Student: The target is bacterial SsrA-binding protein: MYTNRRAHFEYELLERFEAGISLTGSEVKSIRAGGVDFRDAFARLVNGNVELEGLYIPPYKDATYNNHEPRRTRRLLLHREEIRKLQRSLEQKGLTLVPTKLYAKGRRFKVELAVGRGKKLHDKRASEREREAKREMREA

The starting design is a 68-residue minibinder: SDEEQRDLRDEFLDLFQEVDPAYPPRGMRIIIEYQEQAAKAESDEEFAAAYRDAIAKMKRFLEWMARQ

This is the structural model for those sequences.
């Protein structure tokens, strides 16, 4: 299982969806061997369809000339009502689509998607309150 | 139904894994065509039909590959 830890730091994660992911045989083998990198991964809803960009799946060493492009755009497949629900959720301003996990379910791999809301301002305010409290203690 | 759509999705993605990397554009074209049809679907039946069409196309493509 691979988790996108950056997503949890940057976003309040709301509703979640399980998507199928279009993987080639070399990608499946590579995921099982390890080394998947989520750091640059993001998802977009494009014309009612979900694309996963920037996910790094290492080349599979035993398939060097028949290998996959490590960061190719991958299509995520959902069923109709999930797509409609996701479309409605993303109509709200400040909400974005975040890939959170890549995991095995039986012999297949799935991607967890979440609707996310940014939270960087909260961390900034907490830091500012701490700095202000320390200044007040010095003056007392 | 949601179960039928998930089964069809899983079947299609299983077939996609069999595409020889020497022929990657054809498999991607089938996905793109499916997604265009699915975006136009006005019912679960039409959505499932888009999956069935994509599965049929992928099976024909894999049979063609096996003869090369």
């Amino acid at each position: 299982m691979y988790t996108n830890r950056r997503a949890h730091f940057e976003y309040e994660l709301l509703e979640r969806f399980e998507a199928g992911i279009s993987l080639t045989g070399s990608e499946v083998k590579s995921i099982r061997a390890g080394g998947v990198d989520f750091r640059d991964a993001f998802a977009r809803l494009v014309n009612g369809n979900v694309e996963l960009e920037g996910l790094y799946i290492p080349p599979y060493k035993d398939a060097t000339y028949n290998n996959h492009e490590p960061r190719r755009t991958r299509r995520l497949l959902l069923h109709r009502e999930e797509i409609r629900k996701l479309q409605r959720s993303l109509e709200q301003k400040g909400l974005t689509l975040v890939p959170t996990k890549l995991y095995a379910k039986g012999r297949r791999f799935k991607v967890e998607l979440a609707v996310g809301r940014g939270k960087k301002l909260h961390d900034k305010r907490a830091s500012e309150r701490e700095r202000e409290a320390k200044r007040e203690m010095r003056e007392a | 139904s949601d179960e039928e759509q998930r089964d069809l999705r899983d079947e299609f993605l299983d077939l996609f894994q069999e595409v020889d990397p020497a022929y990657p554009p054809r498999g991607m074209r089938i996905i793109i065509e499916y997604q265009e049809q699915a975006a136009k679907a006005e019912s679960d039946e039409e959505f499932a039909a888009a999956y069935r069409d994509a599965i049929a196309k992928m099976k024909r493509f894999l049979e063609w590959m096996a003869r090369q």

How does it sit?

Tutor: Structures and outcomes here are all computed predictions, not measurements. The binder's first helix lays L13 and F16 against the target's G20–L23 stretch, while its D10 and D14 face target R107, R108 and K110. Helix 2 meets target R75 and L77, and helix 3 reaches target R80 and I83.

Student: What does the binder mutant D14->S/S43->D do?

Tutor: D14 forms salt bridges with target R107 and R108; loop residue S43 grazes target R80. Computed binding drops sharply, leaving no reliable pose. Lost charge pairing is a plausible cause, though the swaps aren't separated.

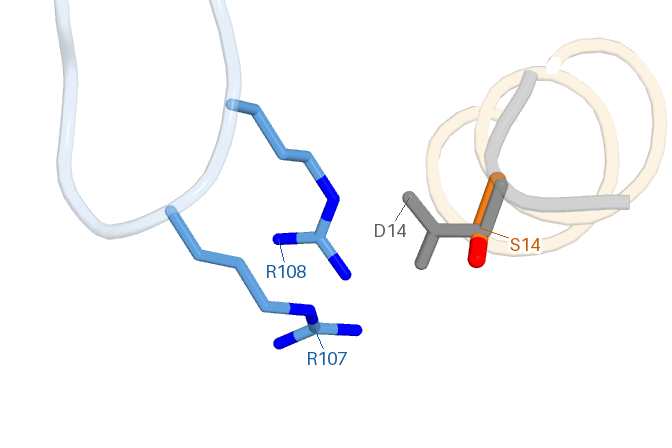
D14->S overlaid on the earlier pose, with the old side chain gray, the new orange, and target R107 and R108 blue. Throughout, dashed lines are the polar contacts of just the one model drawn; some don't hold up in repeat predictions, and the text doesn't count them.

Student: And Q17->I/Y34->M?

Tutor: Q17, in helix 1, touches target V28 and shares a backbone hydrogen bond with G25; Y34, in helix 2, rests on target L77. This mutant far outperforms the start in silico and becomes the running best. Those contacts persist, while binder I32 gains target R75, binder Y51 gains L77, and binder Q35 bonds to L76's backbone. The nonpolar replacements may let the helices settle better.

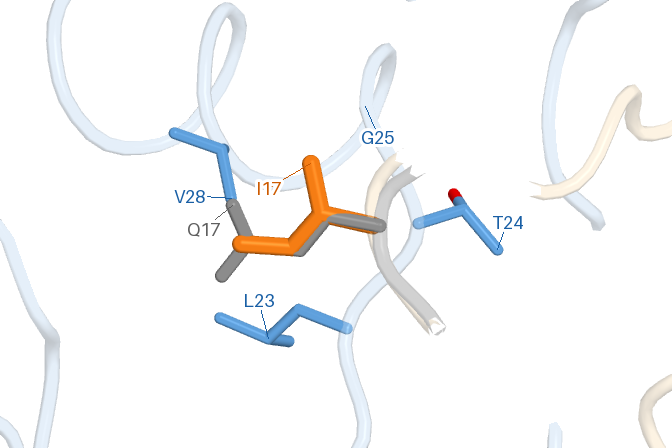
Q17->I beside target L23, T24, G25 and V28.

Student: What about D2->A/Y23->A?

Tutor: D2 lies against target H79; Y23, in a loop, has no lasting partner. Predicted binding is essentially unchanged, so the running best stays. A2 only brushes H79, and A23 meets target E69. Neither old side chain seems essential.

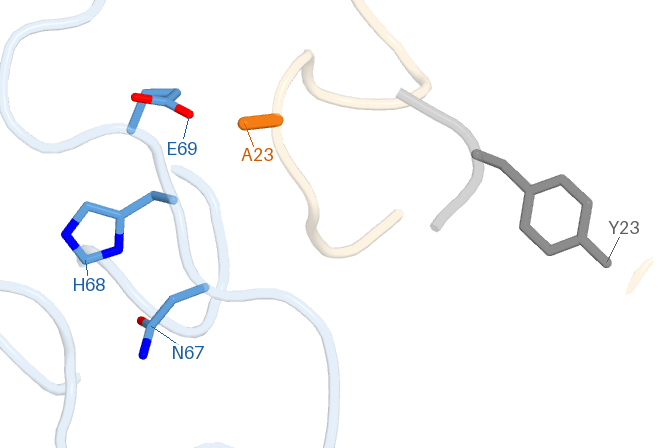
Y23->A near target N67, H68 and E69, with the old binder overlaid on the new pose.

Student: How does Q35->W/E42->Q/F47->Q fare?

Tutor: Q35 hydrogen-bonds to target R75 and L76, E42's backbone bonds to target R80, and F47 covers target H79, R80 and I83. Predicted binding is greatly reduced, with no dependable placement. Tryptophan may crowd a polar site, while glutamine at 47 gives up aromatic packing.

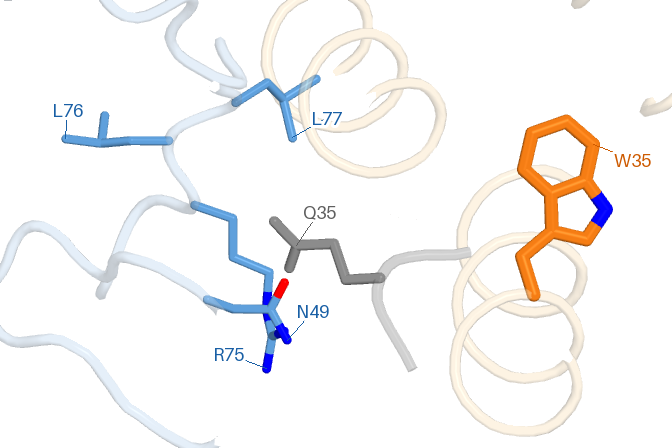
Q35->W on the earlier pose, by target N49, R75, L76 and L77.

Student: And R9->W/A41->Y/D44->L?

Tutor: R9 touches target L77 and bonds to E18's backbone; A41 skims target R80, with which D44 forms a salt bridge. This is a much poorer predicted binder, its pose uncertain. Added bulk or lost polar pairing could be responsible.

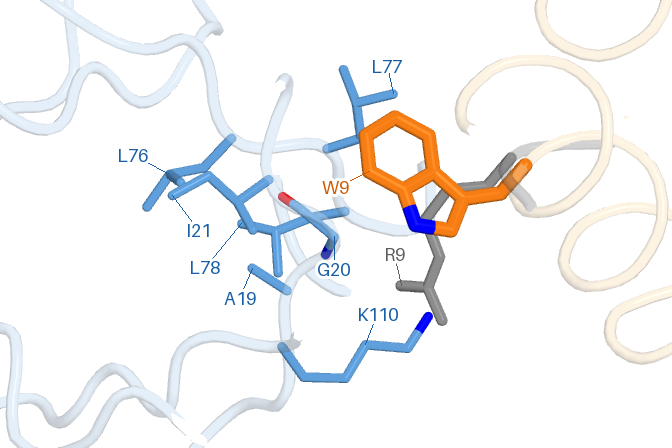
R9->W on the earlier pose, near target G20, L77 and K110.

Student: What happens with D2->A/D20->F/P21->D?

Tutor: D2 contacts target H79. At the end of helix 1, P21 rests on target N66, which D20 hardly reaches. Computed binding goes up, making this the running best. F20 now lies on target T24, and D21 hydrogen-bonds to target G25's backbone and, through its own backbone, N66. These gains may outweigh the packing that binder I17 and M34 lose. D2->A also appeared in a neutral mutant, so probably matters less.

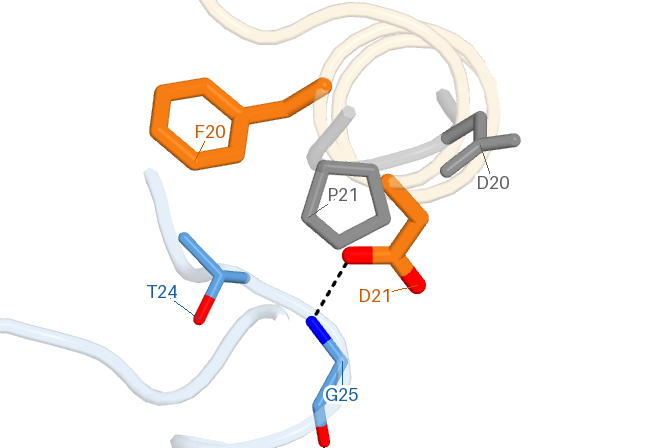
P21->D/D20->F by target T24 and G25, with the old binder overlaid on the new pose.

Student: How about D10->R/L13->F/F47->Q?

Tutor: D10 pairs with target R108 and K110, L13 nestles against target G20–S22 and L77, and F47 against target R80 and I83. The mutant heavily underperforms in silico and finds no convincing pose. Charge repulsion, crowding and lost hydrophobic contact could each contribute.

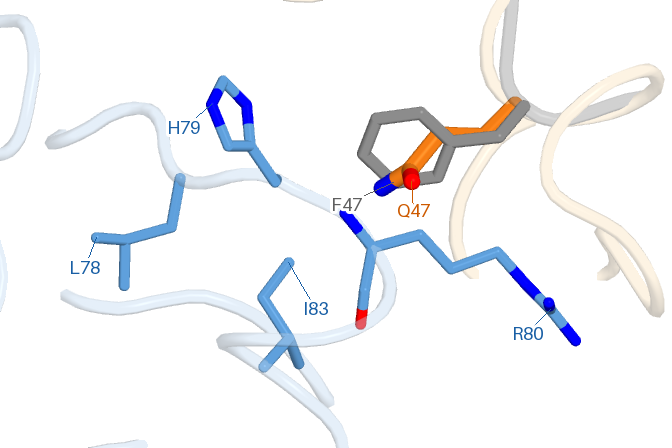
F47->Q on the earlier pose, near target H79, R80 and I83.

Student: And F20->T/Q35->N/Y51->L?

Tutor: F20 touches target T24, Q35 bonds to target R75 and L76, and Y51, in helix 3, meets target L77. Predicted binding is reduced. T20 still touches T24, but N35 keeps only target N49, and L51 loses steady contact. The shorter side chains at 35 and 51 probably cannot span the gap.

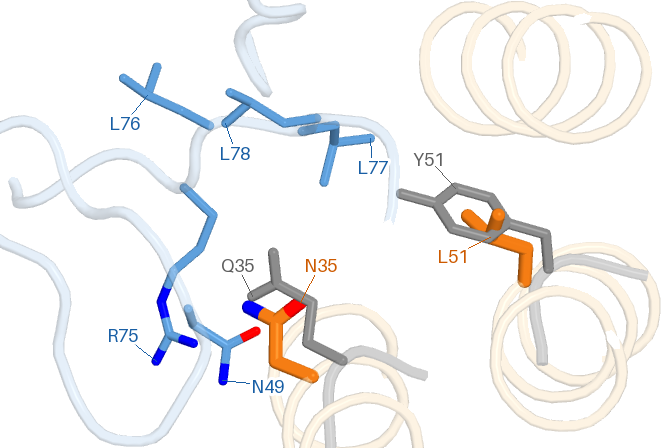
Q35->N/Y51->L beside target N49, R75, L76 and L77.

Student: What does Q5->E/F20->D/F47->R do?

Tutor: Q5 touches target H79 and bonds to R80's backbone; F20 covers target T24, and F47 target R80 and I83. These swaps are predicted to weaken binding greatly, and no clear pose emerges. Arginine beside R80 may be repelled, and both aromatic rings are gone.

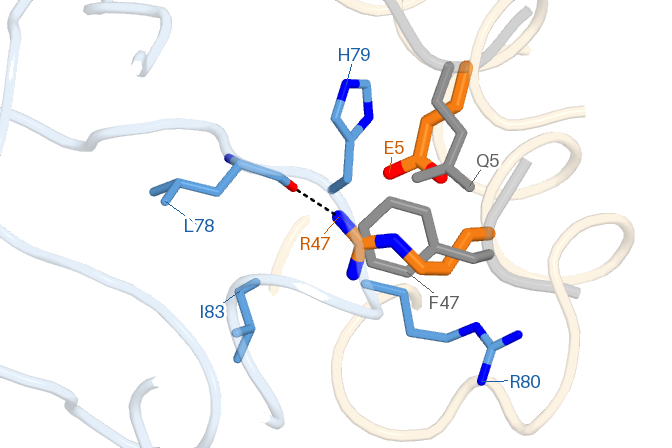
F47->R/Q5->E near target H79, R80 and I83.

Student: And I17->E/Y51->G?

Tutor: I17 sits loosely by target L23–G25 and V28; Y51 leans on target L77. Computed binding falls steeply, without a trustworthy pose. Glycine removes the ring and may loosen helix 3, while glutamate may suit its partly nonpolar surroundings poorly.

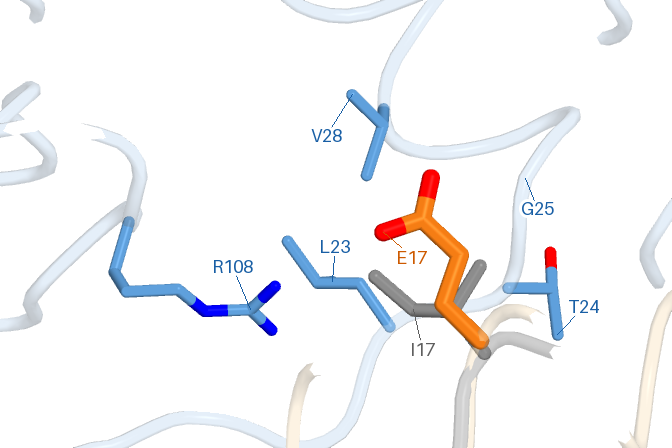
I17->E among target L23, T24, G25, V28 and R108.

Student: What about Q35->T/A41->Y?

Tutor: Q35 bonds to target R75 and L76; loop residue A41 just reaches target R80. It is a far poorer predicted binder, with placement unresolved. Threonine is probably too short for glutamine's bonds, though tyrosine's bulk may also interfere.

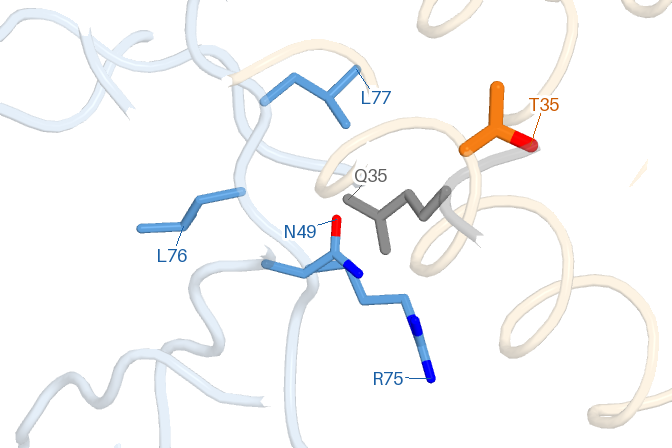
Q35->T on the earlier pose, by target N49, R75, L76 and L77.

Student: How does F12->D/D44->T fare?

Tutor: F12, in helix 1, contacts target L77, and D44 pairs with target R80. Predicted binding is much reduced, and the new contacts are uncertain. Placing a charge against leucine while removing a salt bridge is likely costly.

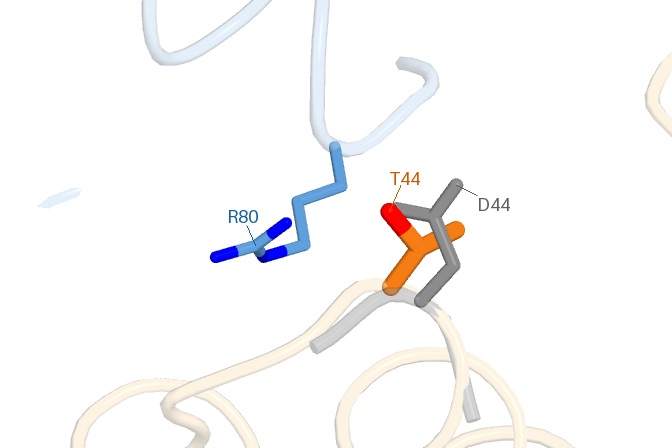
D44->T on the earlier pose, beside target R80.

Student: And L13->R/I17->A/Q35->G?

Tutor: L13 fits against target G20–S22 and L77, I17 brushes target L23–G25, and Q35 bonds to target R75 and L76. This underperforms by a wide margin in silico, with no settled pose. Arginine may bury a charge, while the smaller residues strip away contact surface.

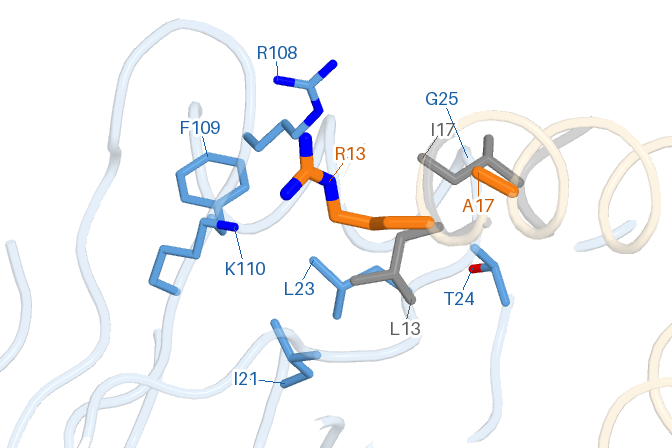
L13->R/I17->A on the earlier pose, near target I21, L23, G25 and R108.

Student: What happens with D21->S/D44->E/F47->I?

Tutor: D21 bonds to target G25 and N66, D44 pairs with target R80, and F47 covers R80 and I83. Computed binding goes far down, leaving the pose in doubt. Position 44 stays acidic and 47 hydrophobic, so either shape matters there or losing D21 is expensive.

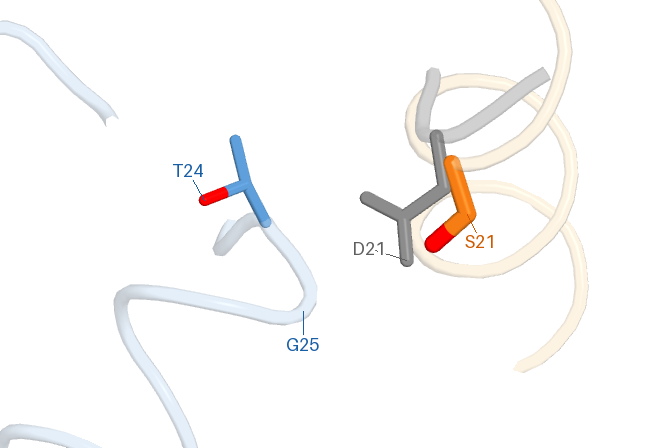
D21->S on the earlier pose, by target T24 and G25.

Student: How about D14->Q/D44->V?

Tutor: D14 pairs with target R107 and R108, and D44 with target R80. The swaps are predicted to weaken binding severely, and no reliable arrangement appears. Neutral replacements cannot form those salt bridges, which probably explains it.

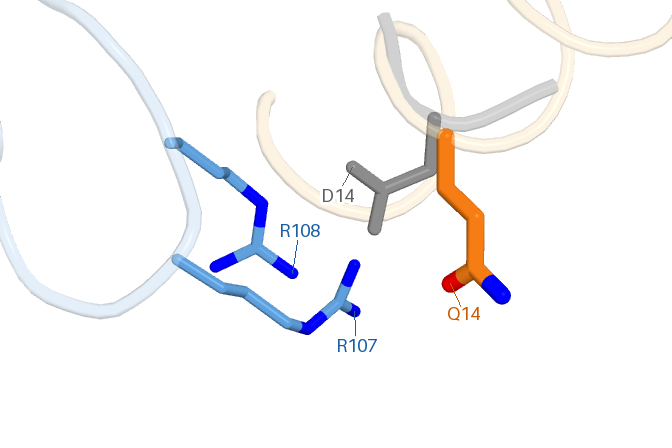
D14->Q on the earlier pose, facing target R107 and R108.

Student: And A2->N/F20->L/Q35->F?

Tutor: A2 grazes target H79, F20 rests on target T24, and Q35 bonds to target R75 and L76. Predicted binding is sharply reduced, with no firm pose. Like the other replacements at 35, phenylalanine lacks glutamine's combination of reach and amide chemistry, a possible shared cause.

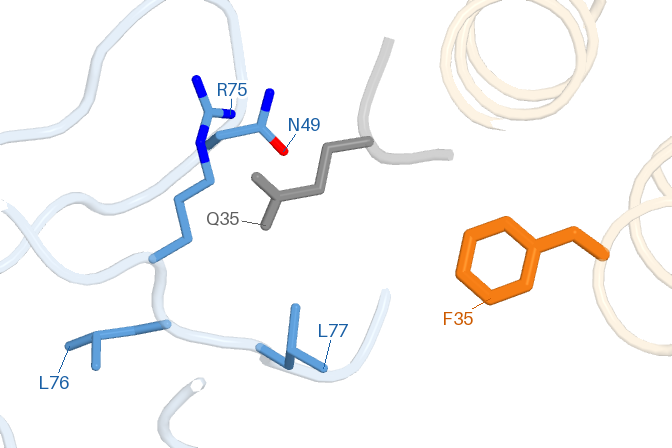
Q35->F on the earlier pose, by target N49, R75, L76 and L77.

Student: What does R6->Q/D21->E/D44->S do?

Tutor: R6 skims target H79, D21 bonds to target G25 and N66, and D44 pairs with target R80. This is a much poorer predicted binder that cannot be placed reliably. Serine forfeits the salt bridge, and glutamate may overshoot G25.

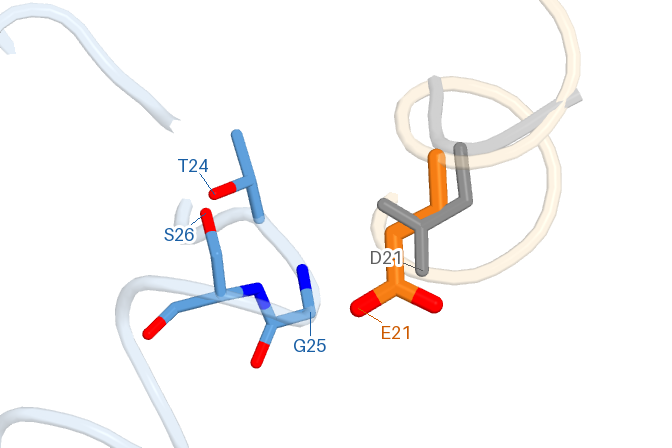
D21->E on the earlier pose, near target T24, G25 and S26.

Student: Which design comes out best overall?

Tutor: The one carrying Q17->I/Y34->M and D2->A/D20->F/P21->D, a far better predicted binder than the start, with a confidently modelled interface: SAEEQRDLRDEFLDLFIEVFDAYPPRGMRIIIEMQEQAAKAESDEEFAAAYRDAIAKMKRFLEWMARQ

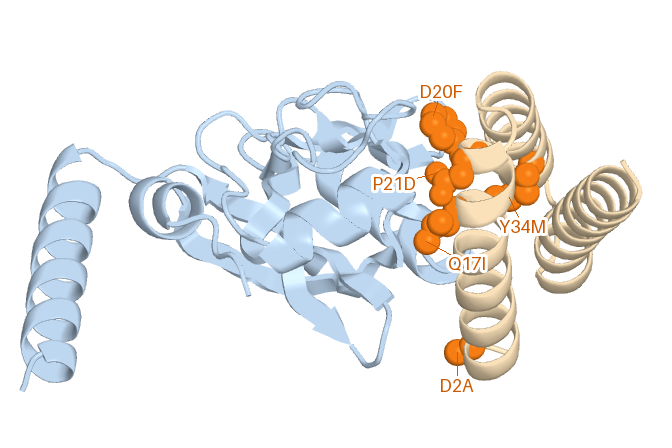
The final complex, target pale blue and binder pale orange, with side chains changed from the start as orange spheres.

Student: So what does this target want from a binder?

Tutor: The predictions favor acids facing its basic residues: binder D10 and D14 toward target R107, R108 and K110, and binder D44 toward target R80. They favor hydrophobic or aromatic side chains at binder 12, 13 and 51 around target L77, and phenylalanine at 47 against target I83. Glutamine suits binder 35, reaching target R75 and L76. Binder F20 and D21 together suit the target's T24–G25 edge, and binder I17 and M34 help as a pair.

Since swaps always came in groups, each single-position preference is an inference. Still, the predictions argue against removing those acids, putting charges on the hydrophobic contacts, or making position 35 shorter or bulkier.